The target, a DUF982 domain-containing protein from an unclassified Mesorhizobium: MTKKSFGRPVPILVGLGFPRHVENIWQAYDVLNEWPSRGPAHKAAFDACRAGLADEVDAETVRAAFEAFARKAGILAHDVAAEIPGRHQSHCGSRRRLKCPAGHVTC

The starting binder, a nanobody, numbered sequentially along its chain: EVKLVESGGGLVQPGGSLRLSCAASGSTSTFLLMGWYRQTPGKQRDLVADITIHGDINYGDSVKGRFTISRDNTKNTVYLQMNSLKPEDTAVYYCYGFDRGRNTYWGQGTQVTVSS

The predicted pose of the binder on its target:
């Protein structure tokens, strides 16, 4: 069980809800298996997951590949949250600089 | 209790062909991933091929173009057609599977020997 667990979850944003925490190879596989696009980052992460399920690579190798996929796909929750720094200060930058982007996760 | 049962290994001459089969017995769970690894004594285990329930296929570099993986999802069975066999393909071939219940299963292994 711990052999397939990540040392730290990979938080992702799929849809408009709270972040989903991907904690292990099984959960990463589920995300990738149902993902609609099959680009190079997806393939790299999916190959790593499949190897991890067969105990051919360790969980941290899979985590790194999955995190890279999530970043490339624009769903890594930390990166999205970082685009609205001061969310608890309540302003999109529109009146100061930029409009608040639609579809961002509320923090 | 779920077991993966392999068949089809044996002795074959270089350039020959073999077909491996692996069937899950005792299981009602759907296998999300099935595949084959191989190992020669003193070497690390290598991916031969795997196939997902959606038909996504991956091959090891050394077998691309010579081996073909397929599956019958209704029988939880995976097949490996091995053509143009070489002495370097001599190994124990292990079937494996990953089911919806998050269990990983390995077969007992079947010997493939490619020799004159």
């Amino acid at each position: 069980m711990t052999k397939k667990s990540f040392g730290r979850p990979v938080p992702i944003l799929v849809g408009l809800g709270f972040p989903r925490h991907v904690e292990n190879i099984w959960q990463a596989y589920d995300v990738l298996n149902e993902w609609p696009s099959r680009g190079p980052a997806h393939k790299a992460a999916f190959d790593a997951c499949r190897a991890g399920l067969a105990d051919e690579v360790d969980a941290e190798t899979v985590r790194a590949a999955f995190e890279a996929f999530a970043r490339k796909a624009g769903i890594l929750a930390h990166d999205v949250a970082a685009e609205i720094p001061g969310r608890h200060q309540s302003h999109c930058g529109s009146r100061r600089r930029l409009k608040c982007p639609a579809g961002h996760v509320t923090c | 209790e779920v077991k993966l049962v392999e068949s089809g290994g044996g002795l074959v001459q270089p350039g020959g062909s073999l077909r491996l089969s692996c069937a899950a017995s005792g299981s009602t769970s759907t296998f999300l991933l099935m595949g084959w690894y191989r190992q020669t004594p003193g070497k690390q285990r290598d991916l031969v091929a795997d196939i997902t329930i959606h038909g996504d296929i991956n091959y090891g570099d050394s077998v691309k173009g010579r081996f073909t993986i397929s599956r019958d999802n209704t029988k939880n069975t995976v097949y490996l057609q091995m053509n143009s066999l070489k002495p370097e393909d001599t190994a124990v071939y292990y079937c494996y599977g990953f089911d919806r219940g998050r269990n990983t299963y390995w077969g007992q292994g079947t010997q493939v020997t490619v020799s004159s």

The site was mostly helical, offering hydrophobic side chains (W26, Y29, F46, L53, A54) among charged ones (D30, R38, R50, E56). The binder reached it with all three CDR loops and some framework. All structures and outcomes here were computed from models of the interface, not measured. Each mutant was compared with its parent, the best design up to then.

When L33D and T104V were introduced, predicted binding improved. In CDR1, L33 had packed against target Y29 and R50; aspartate gave up Y29 but formed a salt bridge with R50. V104 in CDR3, like the threonine, only grazed the target. The new charge pair may have helped, though neither mutation was tested alone. Both were kept.

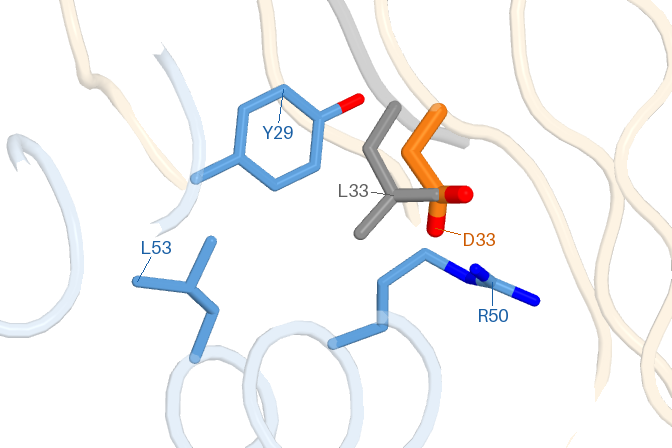
L33D near target Y29, R50 and L53, with the old side chain gray, the new one orange and target residues blue. Each close-up shows one of several predicted models, with close polar atoms joined by dashes; only those that persist from model to model count as bonds in the text.

The mutant carrying N58R and Y96V outperformed its parent in predicted binding. In CDR2, N58 had packed only on target D47. The longer arginine also lay along R50 and A51 and formed a salt bridge with E56, plausibly outweighing repulsion from R50. Position 96 had no steady contact before or after. This became the parent.

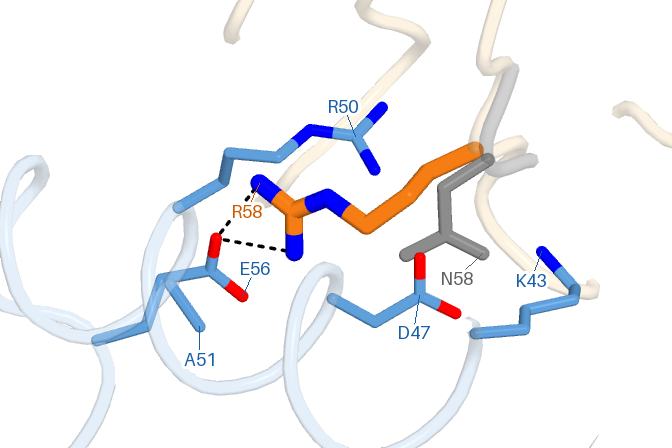
N58R among target K43, D47, R50, A51 and E56.

With D33F and D99L, the modelled complex seemed more tightly bound. Phenylalanine traded the salt bridge for packing on target Y29, R50 and L53, suggesting that this spot rewards a broad nonpolar face. In CDR3, L99 made no steady contact where D99 had brushed target W26, while neighboring R100 gained a salt bridge to target D30. Both mutations were carried forward.

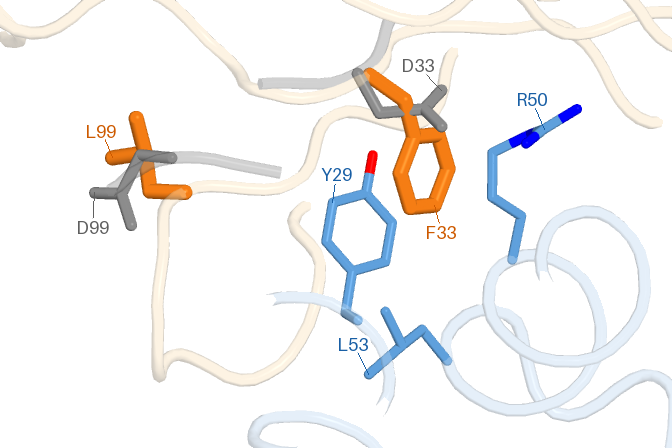
D33F and D99L, with target Y29, R50 and L53.

D50Y with N103W severely impaired predicted binding, and no reliable pose emerged. The binder's D50, in CDR2, had formed a salt bridge with target R50, and N103 in CDR3 had rested on target M1. A neutral, bulky tyrosine cannot supply that charge pair, though the tryptophan may also have hurt.

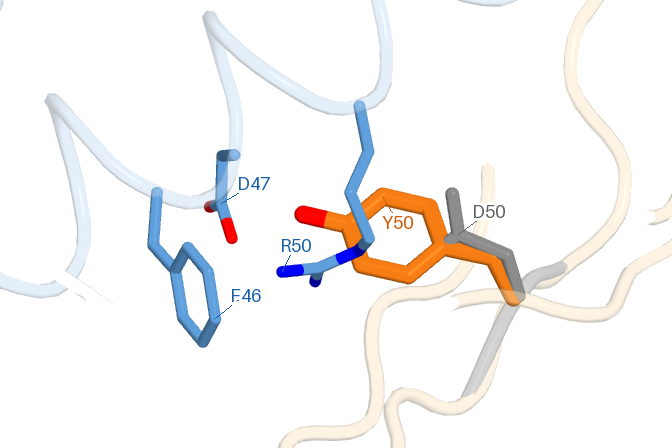
D50Y laid onto the parent's pose, near target F46, D47 and R50.

For L32I with N103F, the computed verdict was detrimental. In CDR1, isoleucine kept leucine's packing and backbone hydrogen bond to target Y29 and added W26, but F103 lost target M1. Binder H54 and F98 also lost contacts with target N33 and Y29, respectively, so small shifts may have offset the added packing.

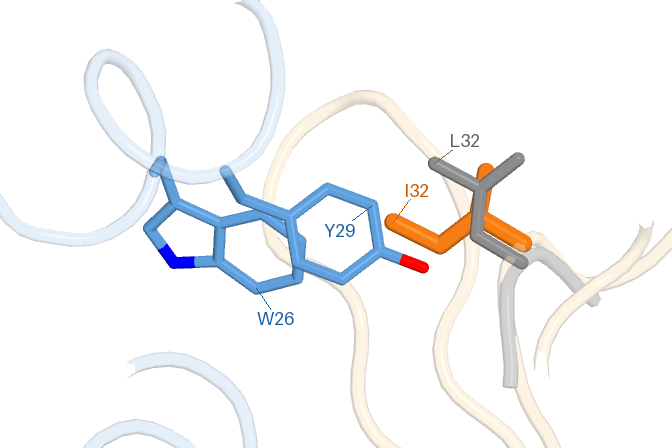
L32I beside target W26 and Y29.

Modelling placed F98Y with N103S level with the parent, which was retained. In CDR3, tyrosine packed on target W26, Y29 and L53 just as phenylalanine had. Serine let go of target M1, suggesting that this contact mattered little.

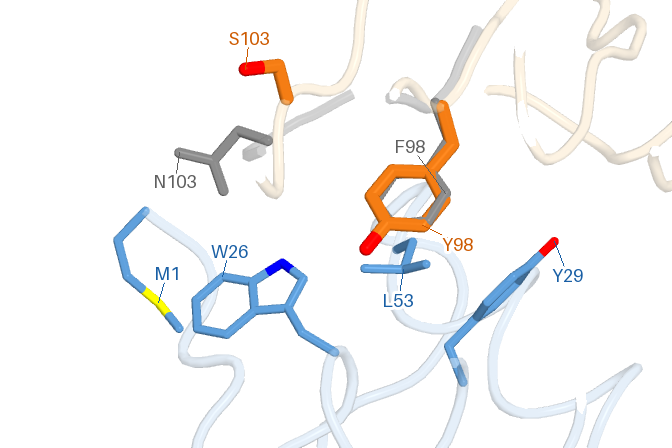
F98Y and N103S, with target M1, W26, Y29 and L53.

When L32V and R102M were introduced, predicted binding declined. Valine behaved like isoleucine, holding target Y29 and adding W26, with the same losses at binder H54 and F98. In CDR3, M102 packed on target K4, and the backbone hydrogen bond between R102 and target W26 disappeared. Either mutation could have been responsible.

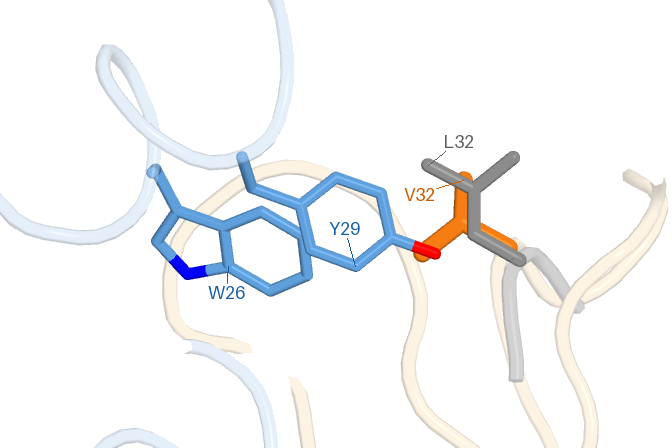
L32V beside target W26 and Y29.

The mutant carrying F98I and G101W fell far short of the parent in predicted binding. Isoleucine kept target W26 but lost Y29 and L53. In CDR3, W101 packed on W26, which glycine had only skimmed. That addition apparently could not replace an aromatic ring spanning three hydrophobic residues.

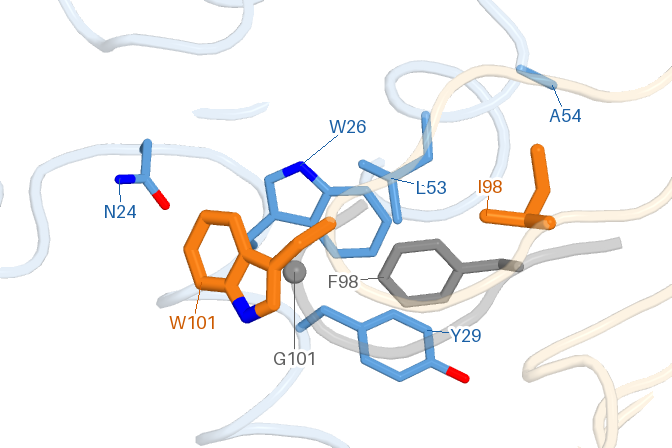
F98I and G101W, with target W26, Y29 and L53.

With F33Y and H54G, the modelled complex seemed more loosely bound. Tyrosine preserved the ring's packing and added a hydrogen bond to the target R50 backbone. Glycine removed the hydrogen bond from H54, in CDR2, to target N33, and binder R100 lost its salt bridge. The missing histidine is a plausible cause, but was not isolated.

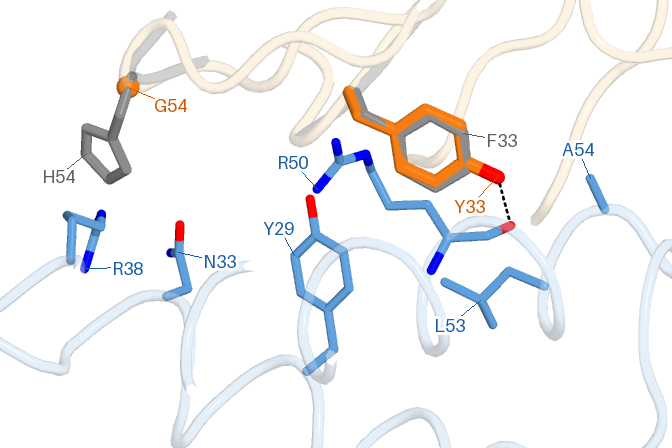
F33Y and H54G, with target Y29, N33, R50 and L53.

D50E with I57F sharply impaired predicted binding, leaving no trustworthy pose. Glutamate kept the charge that had paired with target R50 but was one carbon longer, so reach may matter too. Alternatively, phenylalanine may have disturbed CDR2, where I57 had made a backbone hydrogen bond to target K43.

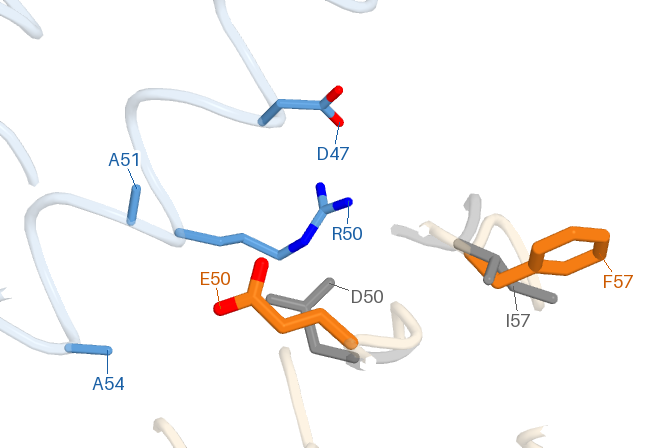
D50E and I57F laid onto the parent's pose, near target D47, R50, A51 and A54.

For D50S with I53M, the computed verdict was strongly detrimental, again without a dependable pose. I53 in CDR2 had hardly met target N33, whereas serine removed the charge facing target R50. Large, small and acidic replacements had now all fared badly, pointing to aspartate itself, although each came with a second mutation.

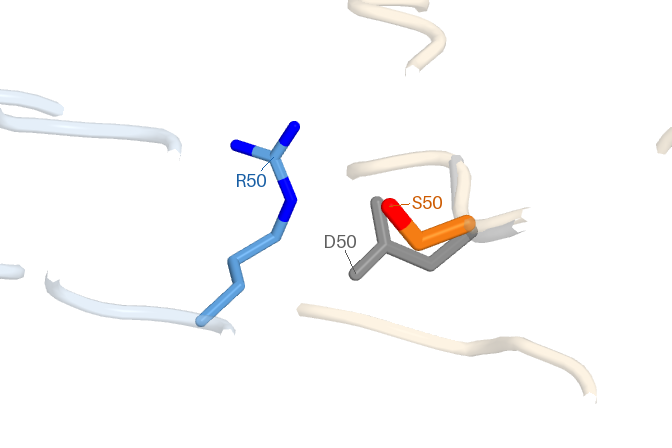
D50S laid onto the parent's pose, beside target R50.

Modelling placed L32E with D56H below the parent. Glutamate held target Y29 and gained a hydrogen bond to N33, while binder H54 lost its own. In CDR2, H56 still packed on target R38 and F46 but lacked aspartate's salt bridge to R38, a likely cost.

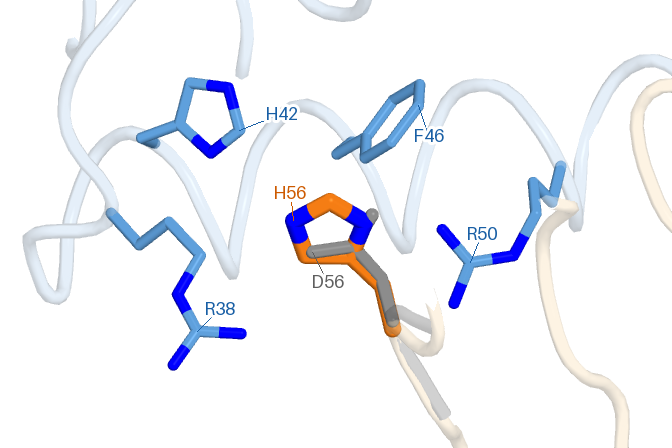
D56H near target R38, H42, F46 and R50.

When F33E and N103W were introduced, predicted binding dropped steeply, and the binder could not be placed with confidence. Glutamate removed the ring covering target Y29, R50 and L53. Aspartate had served here earlier, so charge alone is a poor explanation; side-chain length or the tryptophan replacing N103 beside target M1 may have contributed.

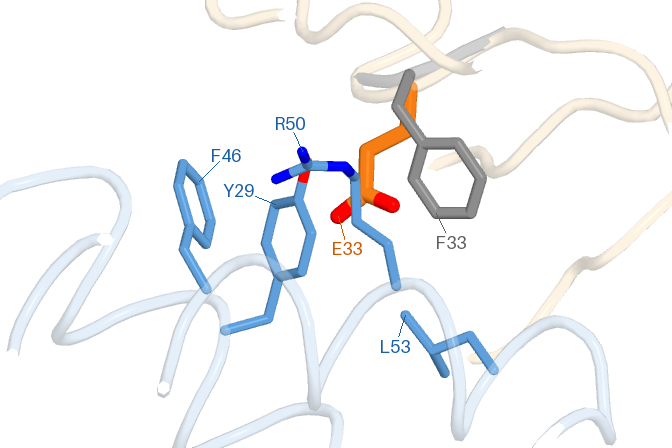
F33E laid onto the parent's pose, near target Y29, F46, R50 and L53.

The mutant carrying L32F and G101D underperformed the parent in predicted binding. Phenylalanine held target Y29 and added W26, but binder H54 and F98 lost the same contacts as with isoleucine and valine. D101 had no steady contact. Leucine may simply accommodate its neighbors better.

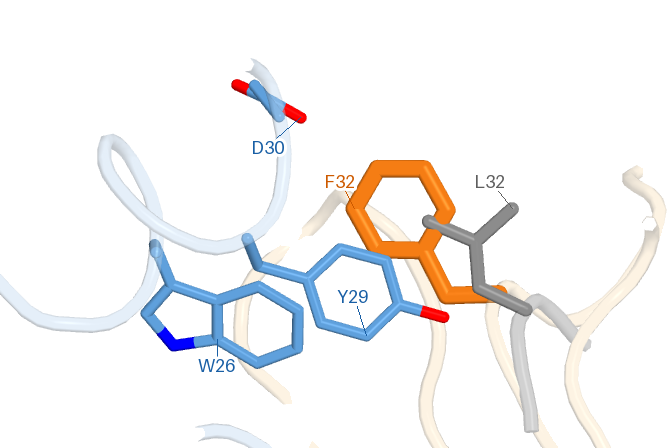
L32F near target W26, Y29 and D30.

With F33E and F98I, the modelled complex seemed far more loosely bound and had no convincing pose. Both rings had packed on target Y29 and L53, so losing them together probably left that hydrophobic patch poorly covered.

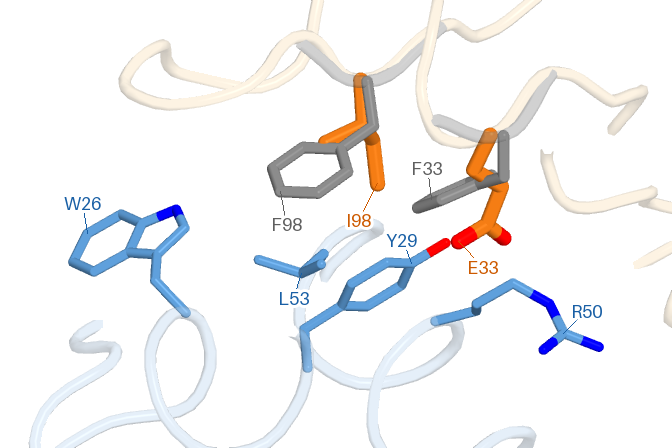
F33E and F98I laid onto the parent's pose, near target W26, Y29, R50 and L53.

F33G with F98Q greatly impaired predicted binding, and the pose was again uncertain. Glycine has no side chain and glutamine is polar, so neither was likely to reproduce the rings' packing on target W26, Y29 and L53.

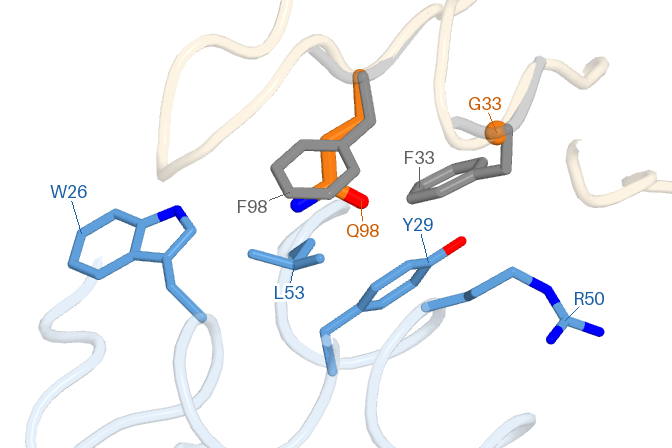
F33G and F98Q laid onto the parent's pose, near target W26, Y29, R50 and L53.

For R58S with G101N, the computed verdict was heavily detrimental. S58 made hydrogen bonds to target K43, D47 and R50 but gave up arginine's packing and its salt bridge to target E56. Binder Y37 lost its hydrogen bond to E56 too, and N101 made no steady contact. The new bonds seemingly did not compensate for arginine's reach and charge.

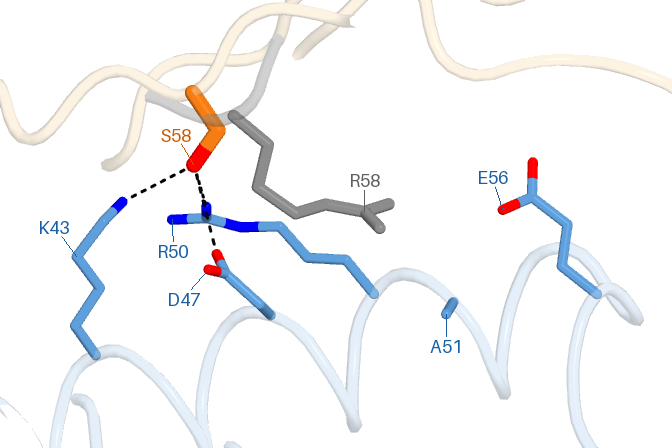
R58S among target K43, D47, R50, A51 and E56.

Modelling placed H54L with G101V below the parent. Leucine could not make histidine's hydrogen bond and only brushed target N33 and R38; V101, like glycine, just skimmed target W26. Binder D56 and I57 also lost their bonds to target R38 and K43, suggesting that CDR2 had loosened.

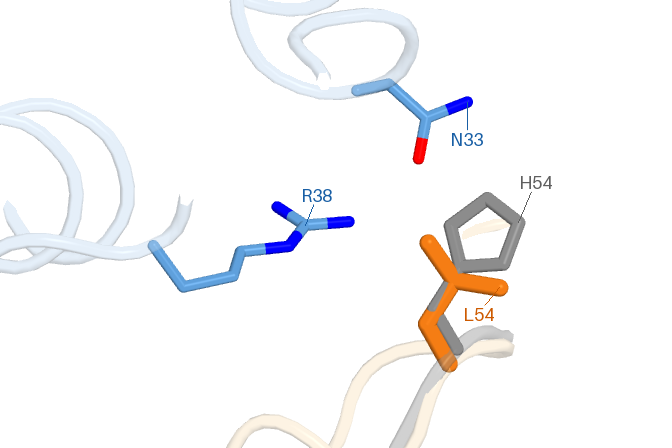
H54L near target N33 and R38.

The best design was therefore the third mutant, carrying L33F, N58R, Y96V, D99L and T104V relative to the start. It was predicted to bind far better than the starting nanobody, with a confidently modelled interface.

Its sequence: EVKLVESGGGLVQPGGSLRLSCAASGSTSTFLFMGWYRQTPGKQRDLVADITIHGDIRYGDSVKGRFTISRDNTKNTVYLQMNSLKPEDTAVYYCVGFLRGRNVYWGQGTQVTVSS

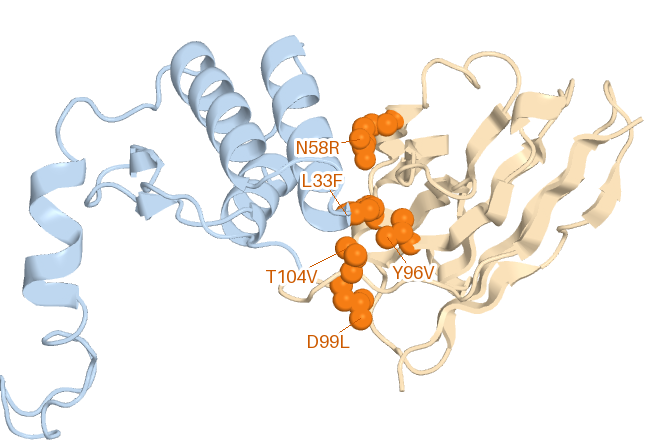
The final complex, with the target pale blue, the binder pale orange and side chains that differ from the start as orange spheres.

Against this target, the predictions favored aromatic rings at binder positions 33 and 98, together covering target W26, Y29, L53 and part of R50. Phenylalanine served at both, and tyrosine appeared tolerated at 98. Around that core they favored matched charges: binder D50 against target R50, D56 against target R38, and a long, positive R58 reaching target E56. They also favored leucine at binder position 32, against target Y29, and a hydrogen-bonding histidine at 54, facing target N33.

The predictions argued against removing the rings, changing D50 even to glutamate, or shortening R58. No mutant replacing G101 matched its parent, and extra packing on target W26 was not enough in itself. Since mutations always came in pairs, these preferences remain inferences, firmest where several mutants agreed.